# Design review: an antibody Fv against sulfurtransferase TusA

The binder covers a surface of TusA, a sulfurtransferase from Pseudomonadota, where a cysteine-bearing loop runs into a helix of hydrophobic and basic residues. Beside it lies a pair of aspartates.

Target sequence: MEAKQTLDARGLNCPLPILRTKKSLISLQSGETLKVISTDPGSLKDMSSFCSQTGNELLSSQQQGKDFEFVIRKA

Starting Fv: VH: EVQLVESGGGLVQPGGSLRLSCAASGFSISEGGIHWVRQAPGKGLEWVASIYLFNGRTSYADSVKGRFTISADTSKNTAYLQMNSLRAEDTAVYYCARNFFEVTENGYIYTGMDYWGQGTLVTVSS VL: DIQMTQSPSSLSASVGDRVTITCRASQSIDDELAWYQQKPGKAPKLLIYSASTLQSGVPSRFSGSRSGTDFTLTISSLQPEDFATYYCQQDFRRPYTFGQGTKVEIK

Every structure and outcome here is a computed prediction, with no experimental measurement behind it. H: and L: mark the binder's heavy and light chains, and unprefixed residues belong to TusA. Numbering is sequential along each chain. Each variant is compared with the reference, the best design up to that point.

## CDR-H2 and the light-chain loops

With aspartate in place of H:Tyr52 and phenylalanine in place of L:Arg94, predicted affinity is much lower. In the reference, the CDR-H2 tyrosine rests on Cys14 and Pro15, and the CDR-L3 arginine lies against Asn13. A carboxylate probably suits the nonpolar Cys14–Pro15 patch poorly, but the variant has no reliable pose and either mutation could be responsible.

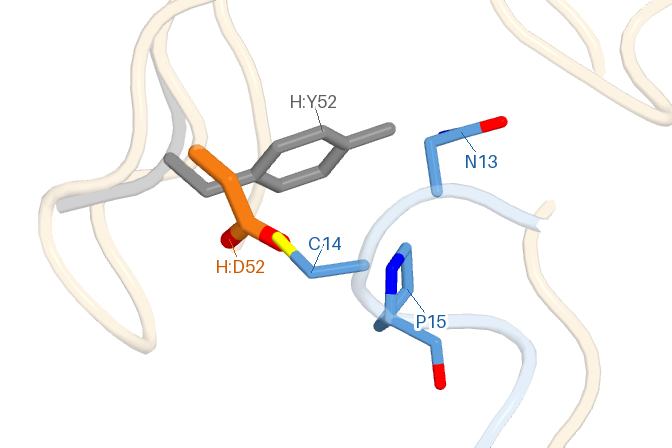
Aspartate in place of H:Tyr52, overlaid on the reference pose near Asn13, Cys14 and Pro15, with the old side chain gray, the new one orange and target residues blue. Throughout, dashed lines are the polar contacts of just the one model drawn; some don't hold up in repeat predictions, and the text doesn't count them.

Methionine in place of H:Tyr52, with leucine in place of both L:Glu32 and L:Phe92, is predicted to be harmful. The new contacts are uncertain. The mutations remove aromatic rings from Cys14, Pro15 and Leu12, and leucine cannot reproduce the glutamate's salt bridge to Arg20.

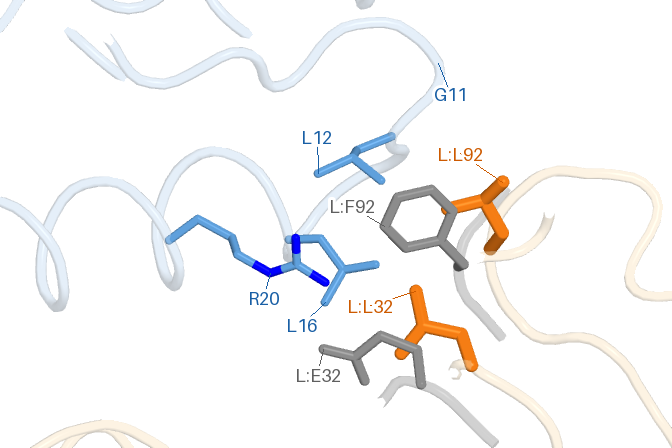
Leucines in place of L:Phe92 and L:Glu32, with Gly11, Leu12, Leu16 and Arg20.

Given valine in place of H:Tyr52 and tryptophan in place of H:Phe54, the modelled interface deteriorates. Both original rings cover Cys14 and Pro15. Shrinking one while enlarging the other may spoil their joint fit, though there is no dependable structure to confirm this.

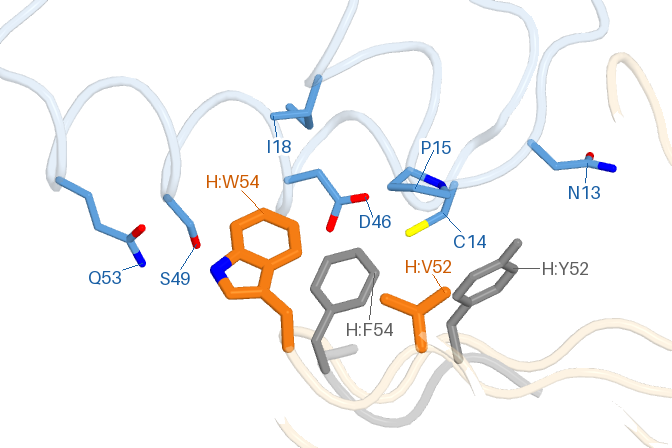
Tryptophan in place of H:Phe54 and valine in place of H:Tyr52, near Cys14, Pro15, Ile18 and Asp46.

A variant with glutamate in place of H:Arg57, lysine in place of H:Asn106 and glutamate in place of L:Phe92 is far less likely to bind, by the model. H:Arg57 forms salt bridges with Asp40 and Asp46, so reversing its charge plausibly brings repulsion. The ring against Leu12 also goes, whereas H:Asn106 only grazes Ile26. The variant's placement is unresolved.

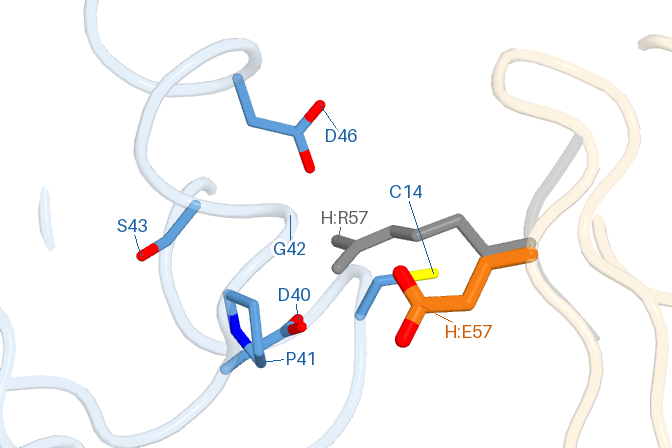
Glutamate in place of H:Arg57, overlaid on the reference pose beside Asp40, Gly42 and Asp46.

## CDR-H3 and CDR-L1 along the helix

Tryptophan in place of H:Tyr108, on its own, lowers predicted affinity sharply. The tyrosine lies along Leu19, Arg20 and Lys23 and hydrogen-bonds to Arg20. No trustworthy pose emerges for tryptophan, whose greater bulk or lack of a hydroxyl may be the difficulty.

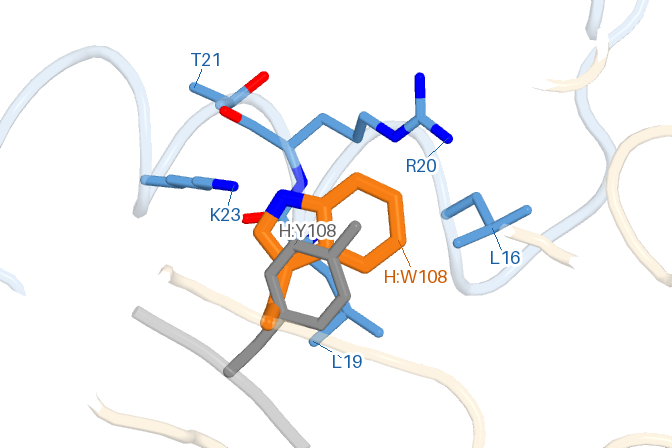
Tryptophan in place of H:Tyr108, overlaid on the reference pose by Leu19, Arg20 and Lys23.

Glutamine in place of H:Glu102 together with phenylalanine in place of H:Ile109 is predicted to be harmful. The glutamate has no stable target contact, the isoleucine only brushes Leu19, and the new geometry is uncertain. Contacts do not explain this result.

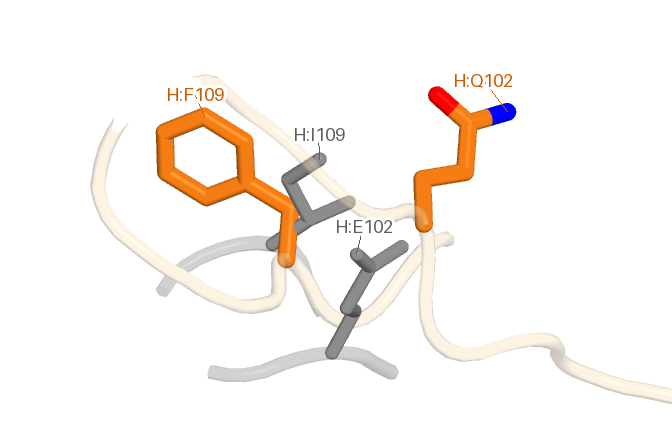
Phenylalanine in place of H:Ile109 and glutamine in place of H:Glu102, overlaid on the reference pose, with no target residue near enough to draw.

With asparagine in place of L:Asp30, the modelled interface deteriorates severely. This CDR-L1 aspartate forms a salt bridge with Arg20. Asparagine is similar in size but neutral, which suggests that the charge matters, although the model cannot place the variant reliably.

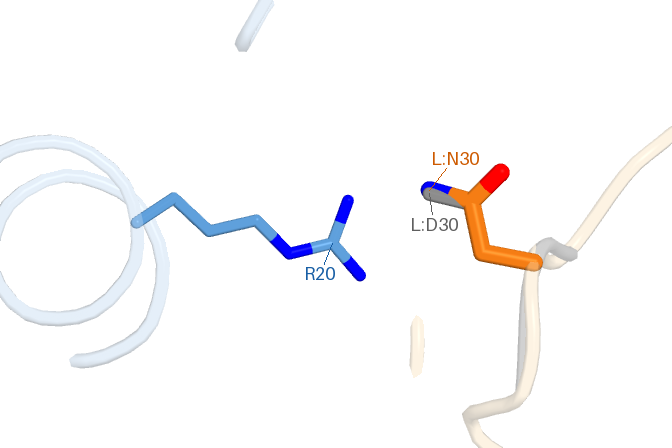
Asparagine in place of L:Asp30, overlaid on the reference pose next to Arg20.

## Around the cysteine loop and the aspartate pair

Predicted affinity is far lower with glutamine in place of H:Arg57 and asparagine in place of H:Phe101. Glutamine cannot form the salt bridges to Asp40 and Asp46, and a small amide is an unlikely substitute for a ring covering Pro15 and Leu19. The new contacts are unresolved, and either loss could dominate.

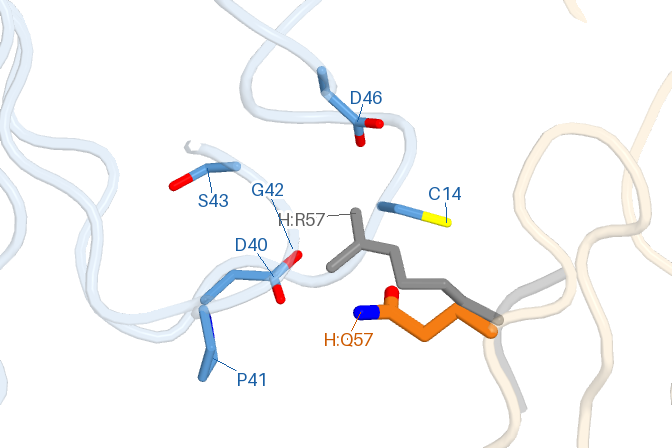
Glutamine in place of H:Arg57, overlaid on the reference pose near Cys14, Asp40 and Asp46.

With aspartate in place of H:Glu105 and glutamate in place of L:Tyr96, predicted affinity is much higher, and this variant becomes the reference. The heavy-chain residue skims Ile26 before and after. In CDR-L3, a tyrosine that scarcely reaches Asn13 and Cys14 gives way to a glutamate that hydrogen-bonds to Asn13.

Further hydrogen bonds join the L:Asp91 backbone to Asn13, H:Tyr52 to the Cys14 backbone and H:Arg57 to the Gly42 backbone, while L:Arg93 loses its packing against Gly11. The target loop may be seated better, but neither mutation is tested alone.

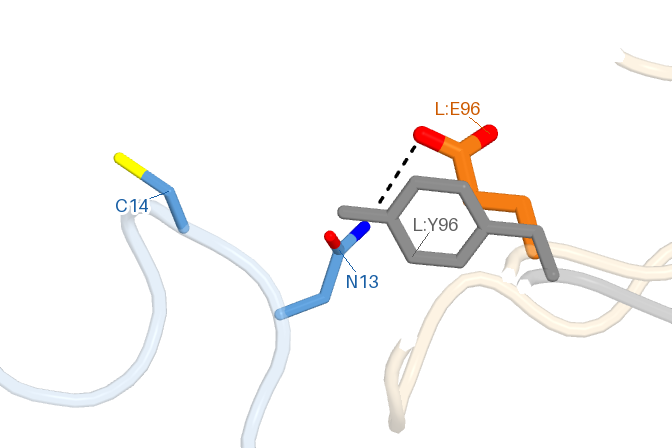
Glutamate in place of L:Tyr96, with Asn13 and Cys14.

Phenylalanine in place of H:Tyr110 is predicted to be very harmful. This CDR-H3 tyrosine sits against Pro15, Leu16 and Leu19, a nonpolar patch that should also suit phenylalanine, yet the variant has no convincing pose. The hydroxyl appears to matter for a reason these contacts do not reveal.

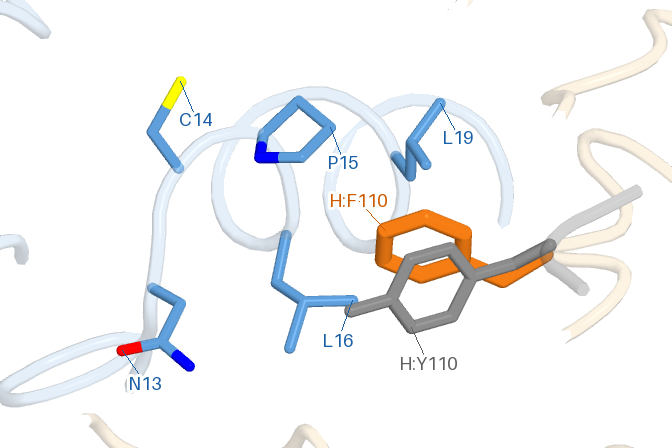
Phenylalanine in place of H:Tyr110, near Asn13, Pro15, Leu16 and Leu19.

Alanine in place of H:Arg57, glutamate in place of L:Asp30 and tyrosine in place of L:Phe92 make the Fv much less likely to bind, by the model. L:Glu30 keeps the Arg20 salt bridge. L:Tyr92 keeps the Leu12 contact and the backbone bond with Asn13, though it no longer leans on Arg20.

H:Ala57 reaches only Cys14, giving up both salt bridges and the bond to Gly42, which makes it the likeliest cause. The hydrogen bonds from L:Asp91 and L:Glu96 to Asn13 also disappear.

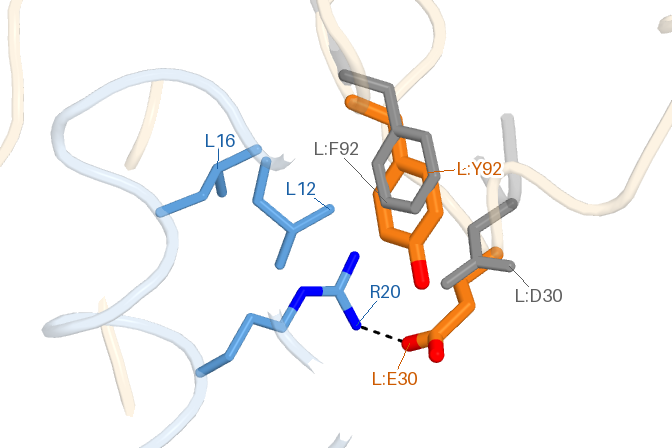
Tyrosine in place of L:Phe92 and glutamate in place of L:Asp30, with Leu12, Leu16 and Arg20.

## The helical face and its borders

The modelled interface improves with phenylalanine in place of H:Val103, and the mutation is carried forward. Valine touches only Lys22, whereas the ring also reaches Ile18, Leu19 and Phe50. It probably fills a hydrophobic patch that valine is too short to cover. In addition, H:Phe54 now meets Ile18 and the H:Thr104 backbone hydrogen-bonds to Lys22, while L:Arg93 loses contact with Leu12.

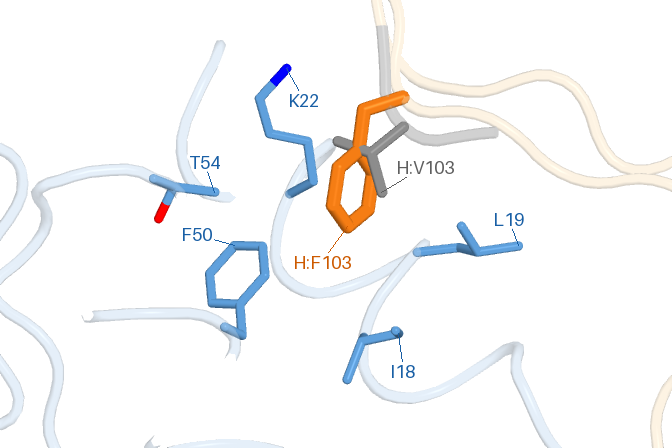
Phenylalanine in place of H:Val103, among Ile18, Leu19, Lys22 and Phe50.

Leucine in place of H:Tyr52 with aspartate in place of L:Glu32 gives much lower predicted affinity. The aspartate preserves the Leu16 contact and the Arg20 salt bridge. Leucine still touches Cys14, but loses Pro15 and the hydrogen bond to the Cys14 backbone, so the missing tyrosine is the stronger suspect.

Nearby contacts also shift. L:Arg93 gains packing and a hydrogen bond at Gly11, and L:Arg94 moves its hydrogen bond from Leu12 to Asn13. L:Glu96 loses its Asn13 bond, and H:Asn55 stops packing against Asp46.

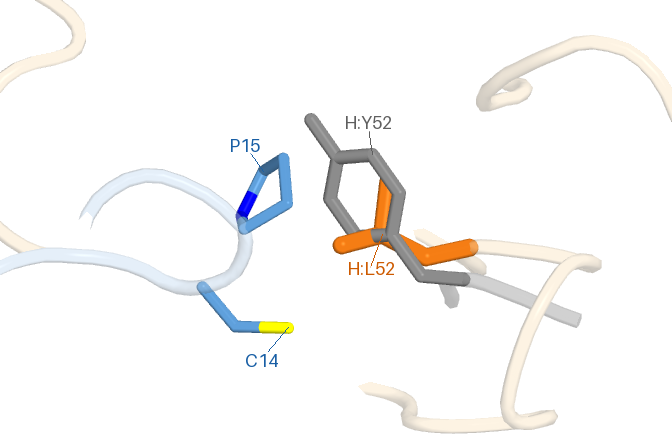
Leucine in place of H:Tyr52, beside Cys14 and Pro15.

Combining methionine in place of H:Tyr108 with tyrosine in place of L:Glu32 is predicted to be strongly harmful. Both original residues engage Arg20, through a hydrogen bond and a salt bridge respectively. The new arrangement is uncertain. The result fits the earlier sensitivity of H:Tyr108 without isolating it.

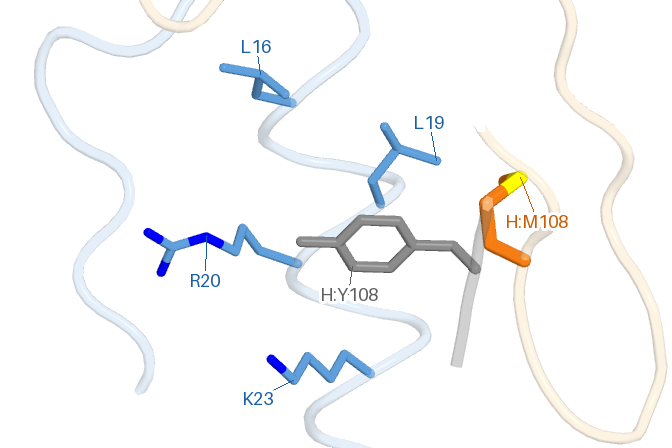
Methionine in place of H:Tyr108, with Leu16, Leu19, Arg20 and Lys23.

With alanine in place of H:Asn99, arginine in place of L:Glu32 and glycine in place of L:Arg94, the Fv is more likely to bind, by the model, and all three mutations enter the reference. The heavy-chain position has no stable target contact in either form. L:Arg32 stays against Leu16 but gives up the Arg20 salt bridge, and neighbouring L:Asp31 forms one instead. L:Gly94 hydrogen-bonds to Asn13 through its backbone, replacing the arginine's packing there and its bond to Leu12.

The H:Asn106 backbone gains a bond to Lys23, and L:Arg93 regains Leu12. Meanwhile, the hydrogen bonds from H:Tyr52 to Cys14 and from L:Glu96 to Asn13 are lost, so neither seems indispensable. No single mutation can be credited.

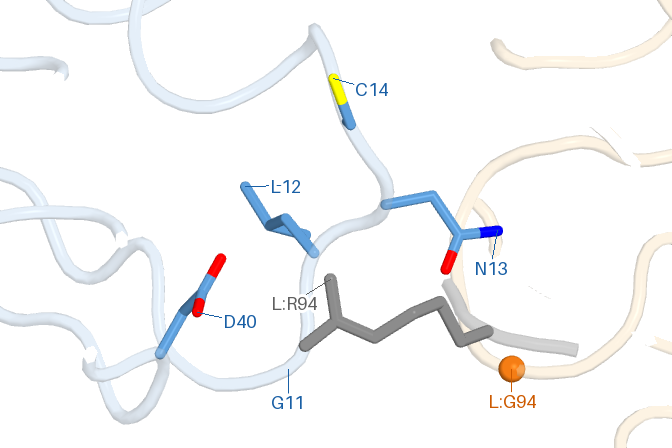
Glycine in place of L:Arg94, near Leu12, Asn13, Cys14 and Asp40.

Aspartate in place of H:Asn106, leucine in place of H:Gly107 and phenylalanine in place of H:Tyr110 lower predicted affinity greatly. In the reference, the asparagine's backbone bonds to Lys23, the glycine skirts Lys22, Lys23 and Ile26, and the tyrosine covers Pro15, Leu16 and Leu19. The variant cannot be placed with confidence. H:Phe110, already very harmful alone in the model, may suffice to explain this, though replacing glycine could also strain the loop.

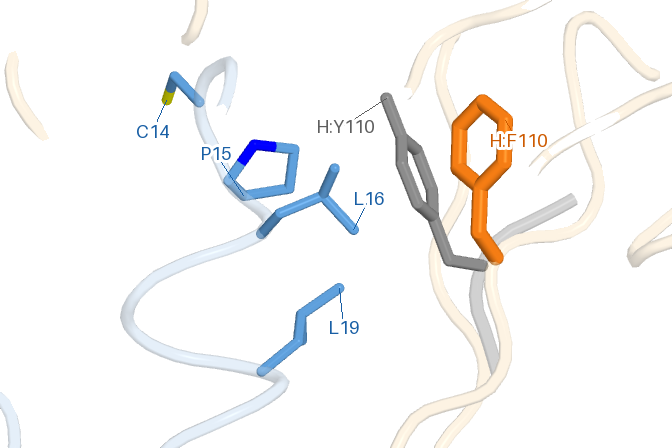
Phenylalanine in place of H:Tyr110, overlaid on the reference pose by Cys14, Pro15, Leu16 and Leu19.

## The whole interface

The best design carries H:Ala99, H:Phe103, H:Asp105, L:Arg32, L:Gly94 and L:Glu96. Its interface is modelled with confidence, and its predicted affinity is much higher than that of the starting Fv.

Final Fv: VH: EVQLVESGGGLVQPGGSLRLSCAASGFSISEGGIHWVRQAPGKGLEWVASIYLFNGRTSYADSVKGRFTISADTSKNTAYLQMNSLRAEDTAVYYCARAFFEFTDNGYIYTGMDYWGQGTLVTVSS VL: DIQMTQSPSSLSASVGDRVTITCRASQSIDDRLAWYQQKPGKAPKLLIYSASTLQSGVPSRFSGSRSGTDFTLTISSLQPEDFATYYCQQDFRGPETFGQGTKVEIK

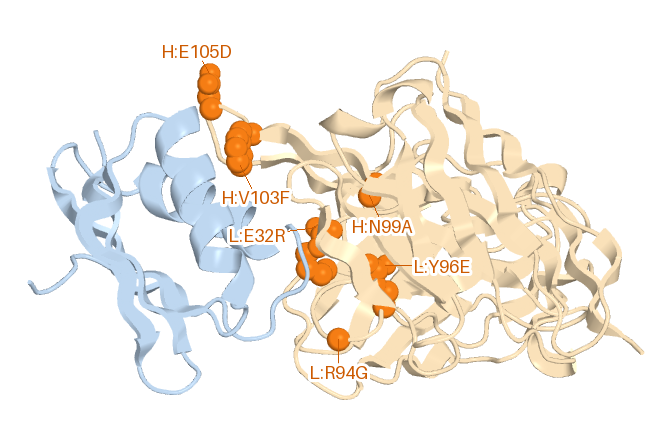
The final complex, with TusA pale blue, the binder pale orange and side chains that differ from the start as orange spheres.

The predictions favor aromatic cover over TusA's nonpolar surface: H:Tyr52 and H:Phe54 on Cys14 and Pro15, H:Phe101 and H:Tyr110 on Pro15 and Leu19, H:Tyr108 along the helix, and H:Phe103 reaching Ile18 and Phe50. Around that core they favor complementary charges, with H:Arg57 facing Asp40 and Asp46, and L:Asp30 and L:Asp31 facing Arg20. Asn13 is held by the CDR-L3 backbone, where L:Gly94 and L:Glu96 have support only as parts of combinations.

The clearest things to avoid, each tested singly, are neutralizing L:Asp30, removing the hydroxyl of H:Tyr110 and enlarging H:Tyr108 to tryptophan. Every variant that replaces H:Tyr52 or H:Arg57 also fares worse in the model, always alongside other mutations, so the predictions favor keeping both.